Designing a minibinder against Nther_1836

A tryptophan on a strand, with a histidine nearby, marked the binding site on the UPF0178 protein Nther_1836 from Clostridia. The rest of the site was mostly helix and loop, rich in arginine, lysine and asparagine. Every structure and binding effect described here was computed, and none was measured.

Target sequence: MKILVDADSCPVKDIVFQVAREYSVKVVVVKDLSHEIDSNYAEVITADQGRDSVDLIIVNNTDKGDIVITQDYGLASLALTKQAIVLHPNGWKFTEENIDGLLLNRHINQQIRQRNGRHTKTPKRKSKDDNNFKNLLKEIIVQMKSS

Starting binder sequence: QGKLEQIRYEAEMLLEDAEDLYREVRRAGDDDLAREARDLIDRAERVIRAAENGDDEDEVDRRVRRVAQDDLRFLIDEAERQRERDERERRRRQ

The 94-residue binder faced the target with its first and third helices. Each variant was made from the best design so far and compared with it. All substitutions were in the binder, and any residue numbered above 94 belonged to the target.

1. Together, Glu16Asn and Glu24Ser were predicted to leave affinity about unchanged. On the first helix, Asn16 rested against target Lys121, which glutamate had only grazed, and Ser24 replaced a salt bridge to Arg115 with a hydrogen bond. Binder Asp17 and Asp20 lost their salt bridges, while Met13 reached Thr122. Gains and losses may have cancelled, and the starting design stayed.

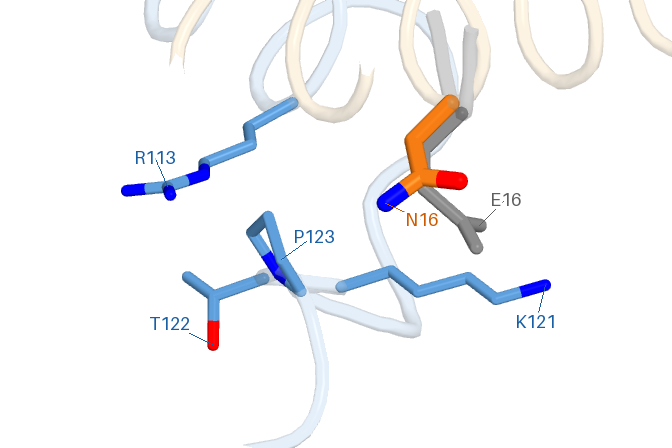
Glu16Asn near target Arg113, Lys121, Thr122 and Pro123, with the old side chain gray, the new one orange and target residues blue. Dashes in these pictures mark polar contacts in a single prediction; the description keeps to bonds found in a majority of the models.

2. The predicted effect of Asp20Val was stronger binding. This first-helix position gave up salt bridges to target Arg113 and Arg118 and instead packed against Ile112, Asn116 and Arg118, while binder Glu24 gained a hydrogen bond to Asn116. Exposed salt bridges compete with water, so nonpolar packing may have been worth more here. Val20 was carried forward.

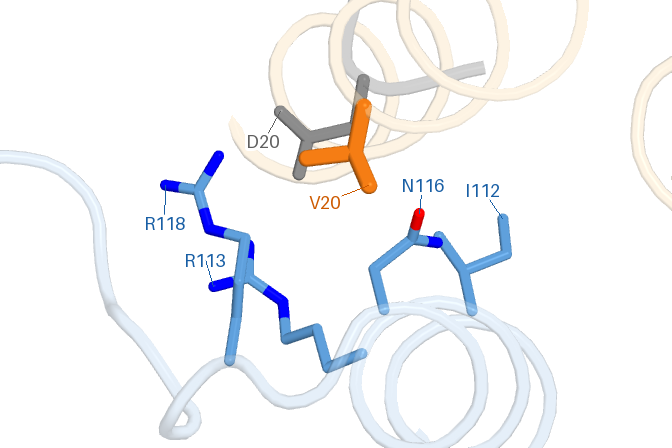
Asp20Val with target Ile112, Arg113, Asn116 and Arg118.

3. Against the best design so far, the variant with Tyr9Gln and Ala79Trp was predicted to bind far more weakly. Binder Tyr9 had hydrogen-bonded to target His88 and nestled among His88, Asn90, Trp92 and Pro123, while binder Ala79, on the third helix, had only brushed Arg115. The variant could not be placed reliably on the target. Losing the ring or adding tryptophan's bulk could each have been responsible, and both were discarded.

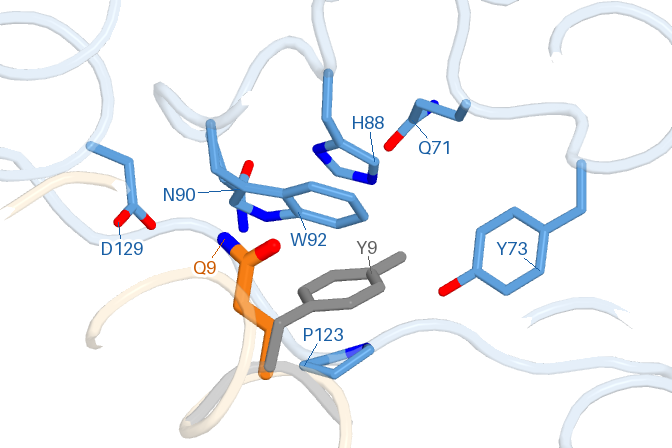
Tyr9Gln, laid onto the earlier design's pose, with target residues including His88, Asn90, Trp92 and Pro123.

4. With Gln1Met, Tyr9Leu, Glu12Tyr and Asp17Glu, predicted binding suffered greatly. Binder Gln1 had scarcely met the target, but Glu12 had lain against Pro123, and Asp17 had hydrogen-bonded to Asn109 and touched Ile112. No dependable bound structure emerged, and the set was dropped. Since leucine offered neither a ring nor a hydroxyl, suspicion again fell on the loss of Tyr9, though that change was not isolated.

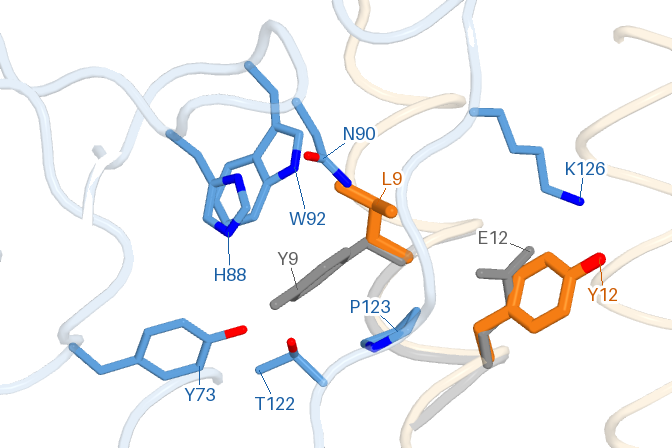
Tyr9Leu and Glu12Tyr, laid onto the earlier design's pose, with target residues including His88, Trp92, Pro123 and Lys126.

5. When Ile76Leu was applied, modelled binding strengthened. On the third helix, isoleucine had contacted only target Ile112, whereas leucine also reached Gln111 and Arg115. Binder Leu21 came against Ile112 and Met13 against Thr122, although Tyr9 lost its hydrogen bond to target His88. Leucine branches farther from the backbone, which probably fitted this patch better at the same size. Leu76 was kept.

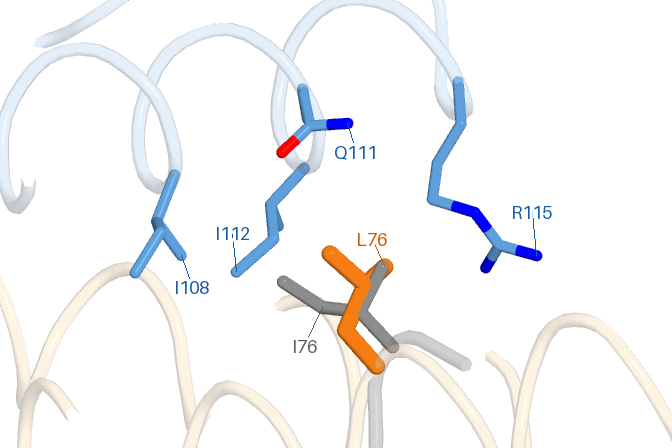
Ile76Leu with target Ile108, Gln111, Ile112 and Arg115.

6. The Glu12Leu substitution compromised predicted affinity. Either side chain lay against target Pro123, so the greasier one found no new partner. Binder Arg8 lost its salt bridge to Asp129, while Asp17 gained one to Arg113. A negative charge may have suited this lysine-rich loop, where Glu12 had paired with Lys126 in the starting design. Glutamate stayed.

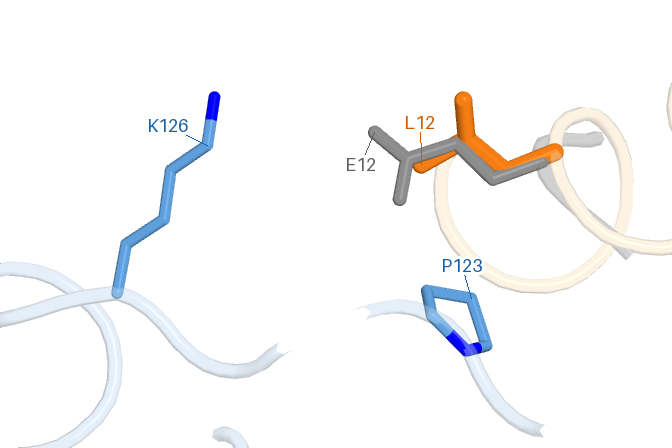
Glu12Leu with target Pro123 and Lys126.

7. The expected effect of Gln6Arg with Val20Asp was stronger binding. Binder Gln6 had touched only target Trp92, but the longer arginine spanned Trp92, Asn98 and Leu102. Asp20 recovered its salt bridges to Arg113 and Arg118 in place of valine's packing, while Glu10 lost a hydrogen bond to target Tyr73 and Met13 left Thr122. Because valine had earlier beaten aspartate, Arg6 was the likelier source of the gain, but it was not tested alone. Both were carried forward.

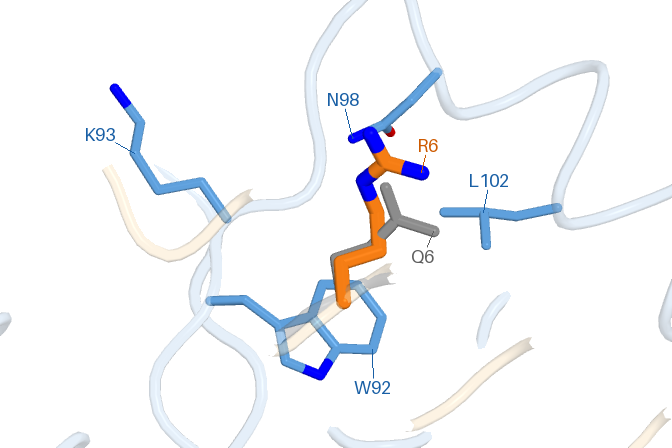
Gln6Arg with target Trp92, Lys93, Asn98 and Leu102.

8. The variant with Gly2Ser and Glu16Asp was predicted to bind about as well as the best design so far. In the binder's opening loop, glycine had skimmed target Gly91 and Trp92, and serine hydrogen-bonded to the backbone of target Lys93. The shorter Asp16 lost glutamate's salt bridge to Arg113. These effects may have offset each other or both been small, and neither substitution was kept.

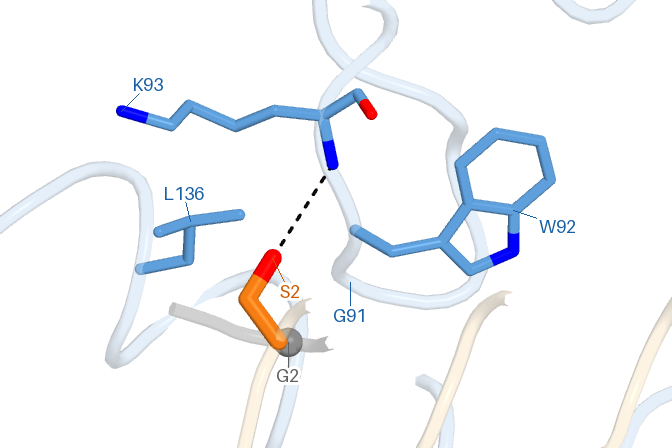
Gly2Ser with target Gly91, Trp92, Lys93 and Leu136.

9. With Leu21Val, computed binding suffered. Both side chains reached from the first helix to target Ile112, so the contacts alone did not explain the loss. Valine is shorter and less suited to helices, and may have covered the isoleucine less well. Leu21 remained.

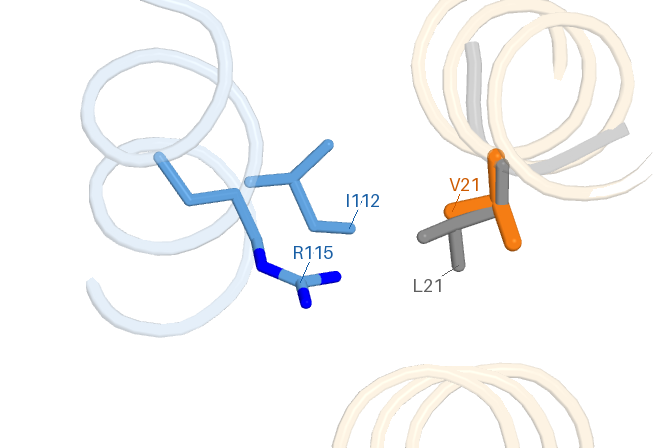
Leu21Val with target Ile112 and Arg115.

10. When Gln1Leu, Arg6Met, Glu12Asp and Leu21Met were applied, predicted binding weakened sharply. Binder Gln1 had by then been resting on target Leu136 and Glu139, Arg6 on target Trp92, Asn98 and Leu102, Glu12 on Pro123, and Leu21 on Ile112. The variant had no trustworthy pose and was discarded. Disturbing several separate anchors may have been too much, but none could be singled out.

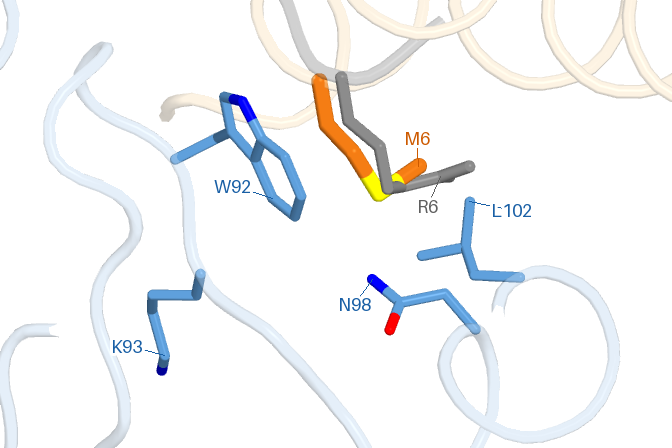
Arg6Met with target Trp92, Lys93, Asn98 and Leu102.

11. The pairing of Glu12Leu and Arg83Gln lowered predicted affinity. On the third helix, Gln83 replaced a close approach of like charges with a hydrogen bond to target Arg115, while Leu12 kept the contact with Pro123. Leu12 had already been unfavorable alone, so any relief from glutamine may have been masked. Neither was kept.

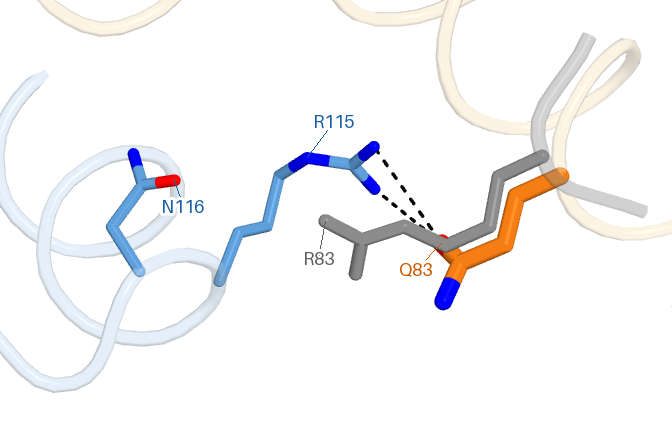
Arg83Gln with target Arg115 and Asn116.

12. The predicted effect of Gly2Leu was weaker binding. Leucine reached target Leu136, where glycine had only skimmed target Gly91 and Trp92, so the added contact did not account for the result. Since serine had been tolerated in an earlier variant, this loop position perhaps preferred a small residue. Glycine stayed.

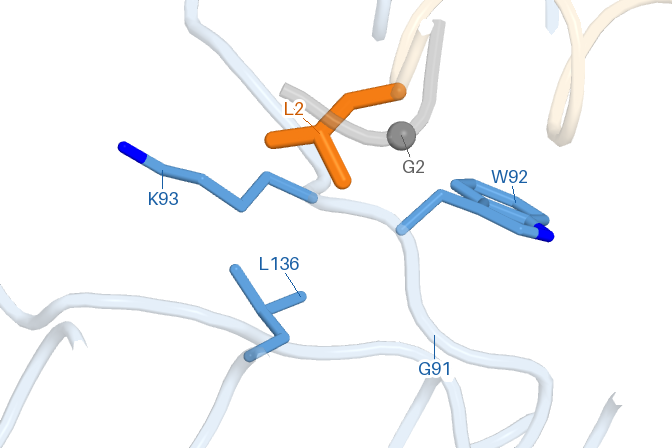
Gly2Leu with target Gly91, Trp92, Lys93 and Leu136.

13. The variant with Lys3Glu, Leu14Ala, Val64Ile and Arg73Pro was predicted to bind more tightly than the best design so far. Binder Glu3 just brushed Asn98, and positions 14 and 64 had no steady target contact before or after. On the third helix, Pro73 settled against Ile108, which arginine had only grazed and binder Leu72 now left. Binder Glu10 packed against and hydrogen-bonded to target Tyr73, and binder Gln69 gained a hydrogen bond to Asn105. Proline usually disrupts helices, so a small reshaping may have helped, as might shedding positive charge near a basic surface. No single substitution could be credited, and all four were kept.

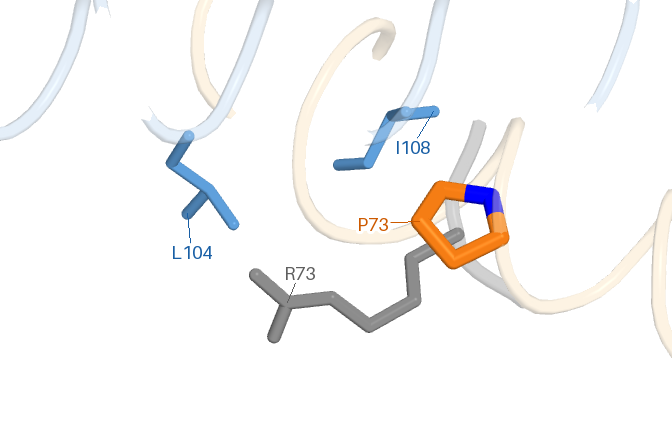
Arg73Pro with target Leu104 and Ile108.

14. With Leu76Trp, predicted binding suffered. Tryptophan kept the contacts with target Ile112 and Arg115 but exchanged Gln111 for Asn116, and binder Leu21 lost its hold on Ile112. The large ring probably disrupted the packing there. Leucine stayed, having now outdone both isoleucine and tryptophan.

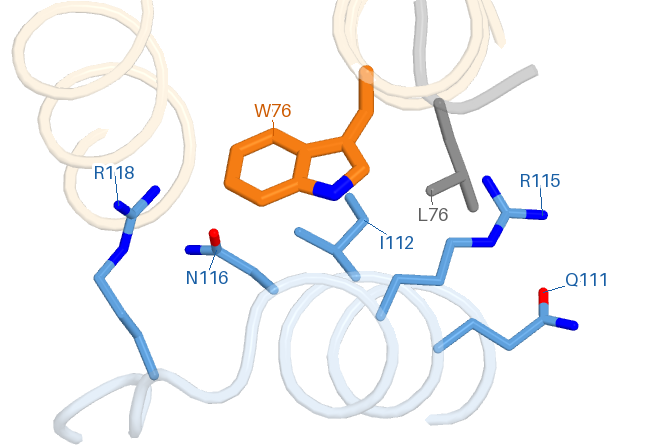
Leu76Trp with target Gln111, Ile112, Arg115, Asn116 and Arg118.

15. When Glu5Leu, Glu10Val, Leu21Ala and Arg83Asn were applied, modelled binding weakened greatly. Binder Leu5 packed against target Trp92 and Asn132 and removed a like charge near Asp129, while binder Asn83 withdrew from Arg115. However, Val10 could not make glutamate's hydrogen bonds to target Tyr73 and Asn105, and Ala21 no longer reached Ile112. Binder Arg8, Tyr9 and Leu76 also lost contacts, although Gln69 gained one with Ile108. The losses at positions 10 and 21 were plausible but unproven causes, and the set was dropped.

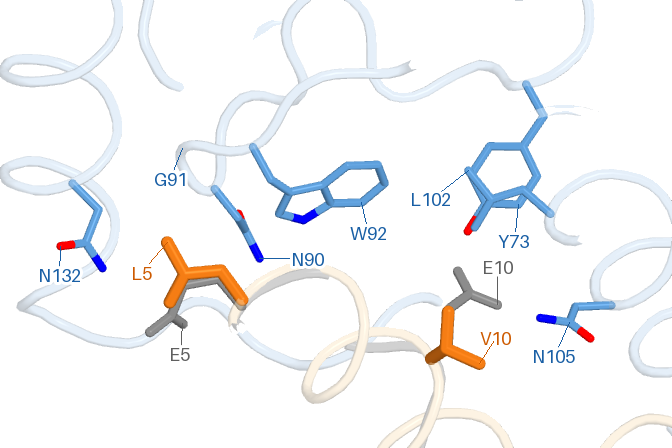
Glu5Leu and Glu10Val with target residues including Tyr73, Trp92, Leu102, Asn105 and Asn132.

16. The Gln1Ser and Glu16Asp substitutions together spared predicted affinity. Binder position 1 had no steady contact either way, and Asp16 only skimmed target Thr120 and Lys121, where glutamate had rested on Lys121. Both positions seemed peripheral, and the best design so far was unchanged.

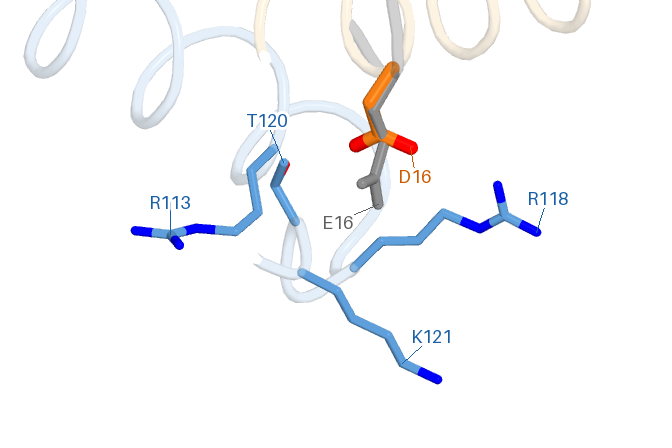
Glu16Asp with target Arg113, Arg118, Thr120 and Lys121.

17. The expected effect of Glu16Asp alone was binding neither stronger nor weaker. This time aspartate traded the Lys121 contact for a salt bridge to target Arg113. Its partners had shifted from variant to variant with little consequence, suggesting that this bridge added little. Glu16 was retained.

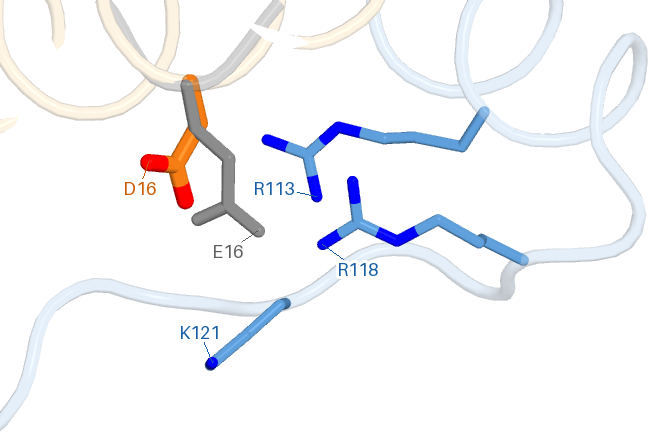
Glu16Asp with target Arg113, Arg118 and Lys121.

18. The Gln69Glu variant was predicted to bind far more weakly than the best design so far. This third-helix residue still lay against target Leu104 but lost its hydrogen bond to Asn105, and binder Glu10 stopped packing against target Tyr73. Glutamate has nearly glutamine's shape but cannot donate a hydrogen bond. It probably also placed a poorly satisfied charge near Glu10, which shared Asn105 as a partner. Gln69 stayed.

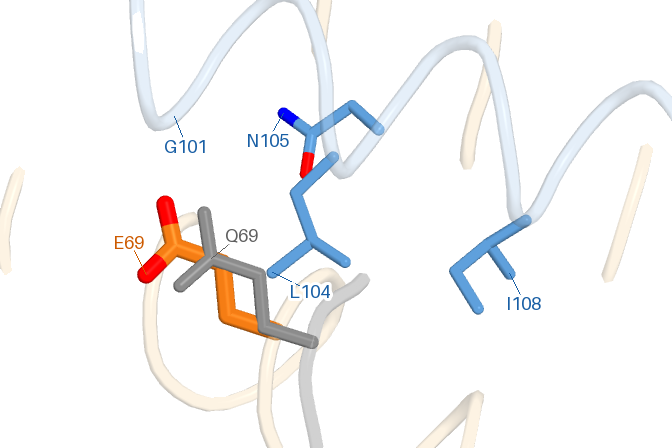
Gln69Glu with target Gly101, Leu104, Asn105 and Ile108.

The overall best was variant 13, with a confidently modelled interface and far better predicted binding than the start. It carried Lys3Glu, Gln6Arg, Leu14Ala, Val64Ile, Arg73Pro and Ile76Leu, with position 20 back at aspartate.

Final binder sequence: QGELERIRYEAEMALEDAEDLYREVRRAGDDDLAREARDLIDRAERVIRAAENGDDEDEVDRRIRRVAQDDLPFLLDEAERQRERDERERRRRQ

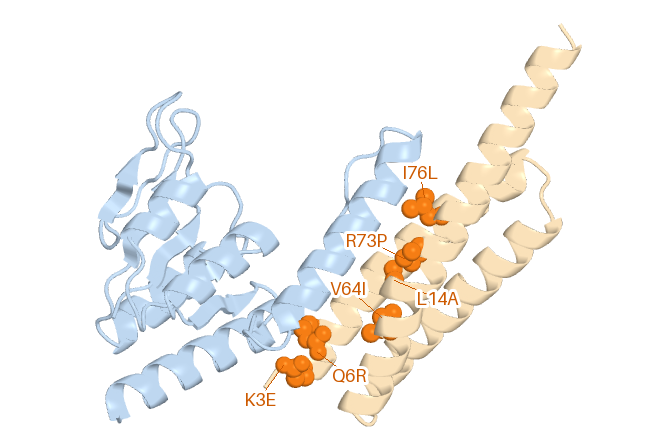
The whole final complex, with the target pale blue, the binder pale orange and side chains that differ from the start as orange spheres.

The clearest preferences in the predictions were for leucine at binder positions 21 and 76, covering target Ile112, and for a neutral amide at binder 69, beside Leu104 and Asn105. They also favored glutamate over leucine at binder 12, by Pro123. Evidence from combined substitutions supported binder Tyr9 among target His88, Asn90, Trp92 and Pro123, a long Arg6 across target Trp92 and Leu102, Glu10 bonding to target Tyr73 and Asn105, and binder Pro73 against Ile108.

Acidic binder residues at 17, 20, 24 and 80 met the target's arginines, but the predictions did not reward every salt bridge: valine beat aspartate at 20 in the only isolated comparison, and position 16 was tolerant. They argued against a negative charge at binder 69, tryptophan at 76, a shorter side chain at 21, leucine at 2 or 12 and, less certainly, removing the aromatic ring at 9.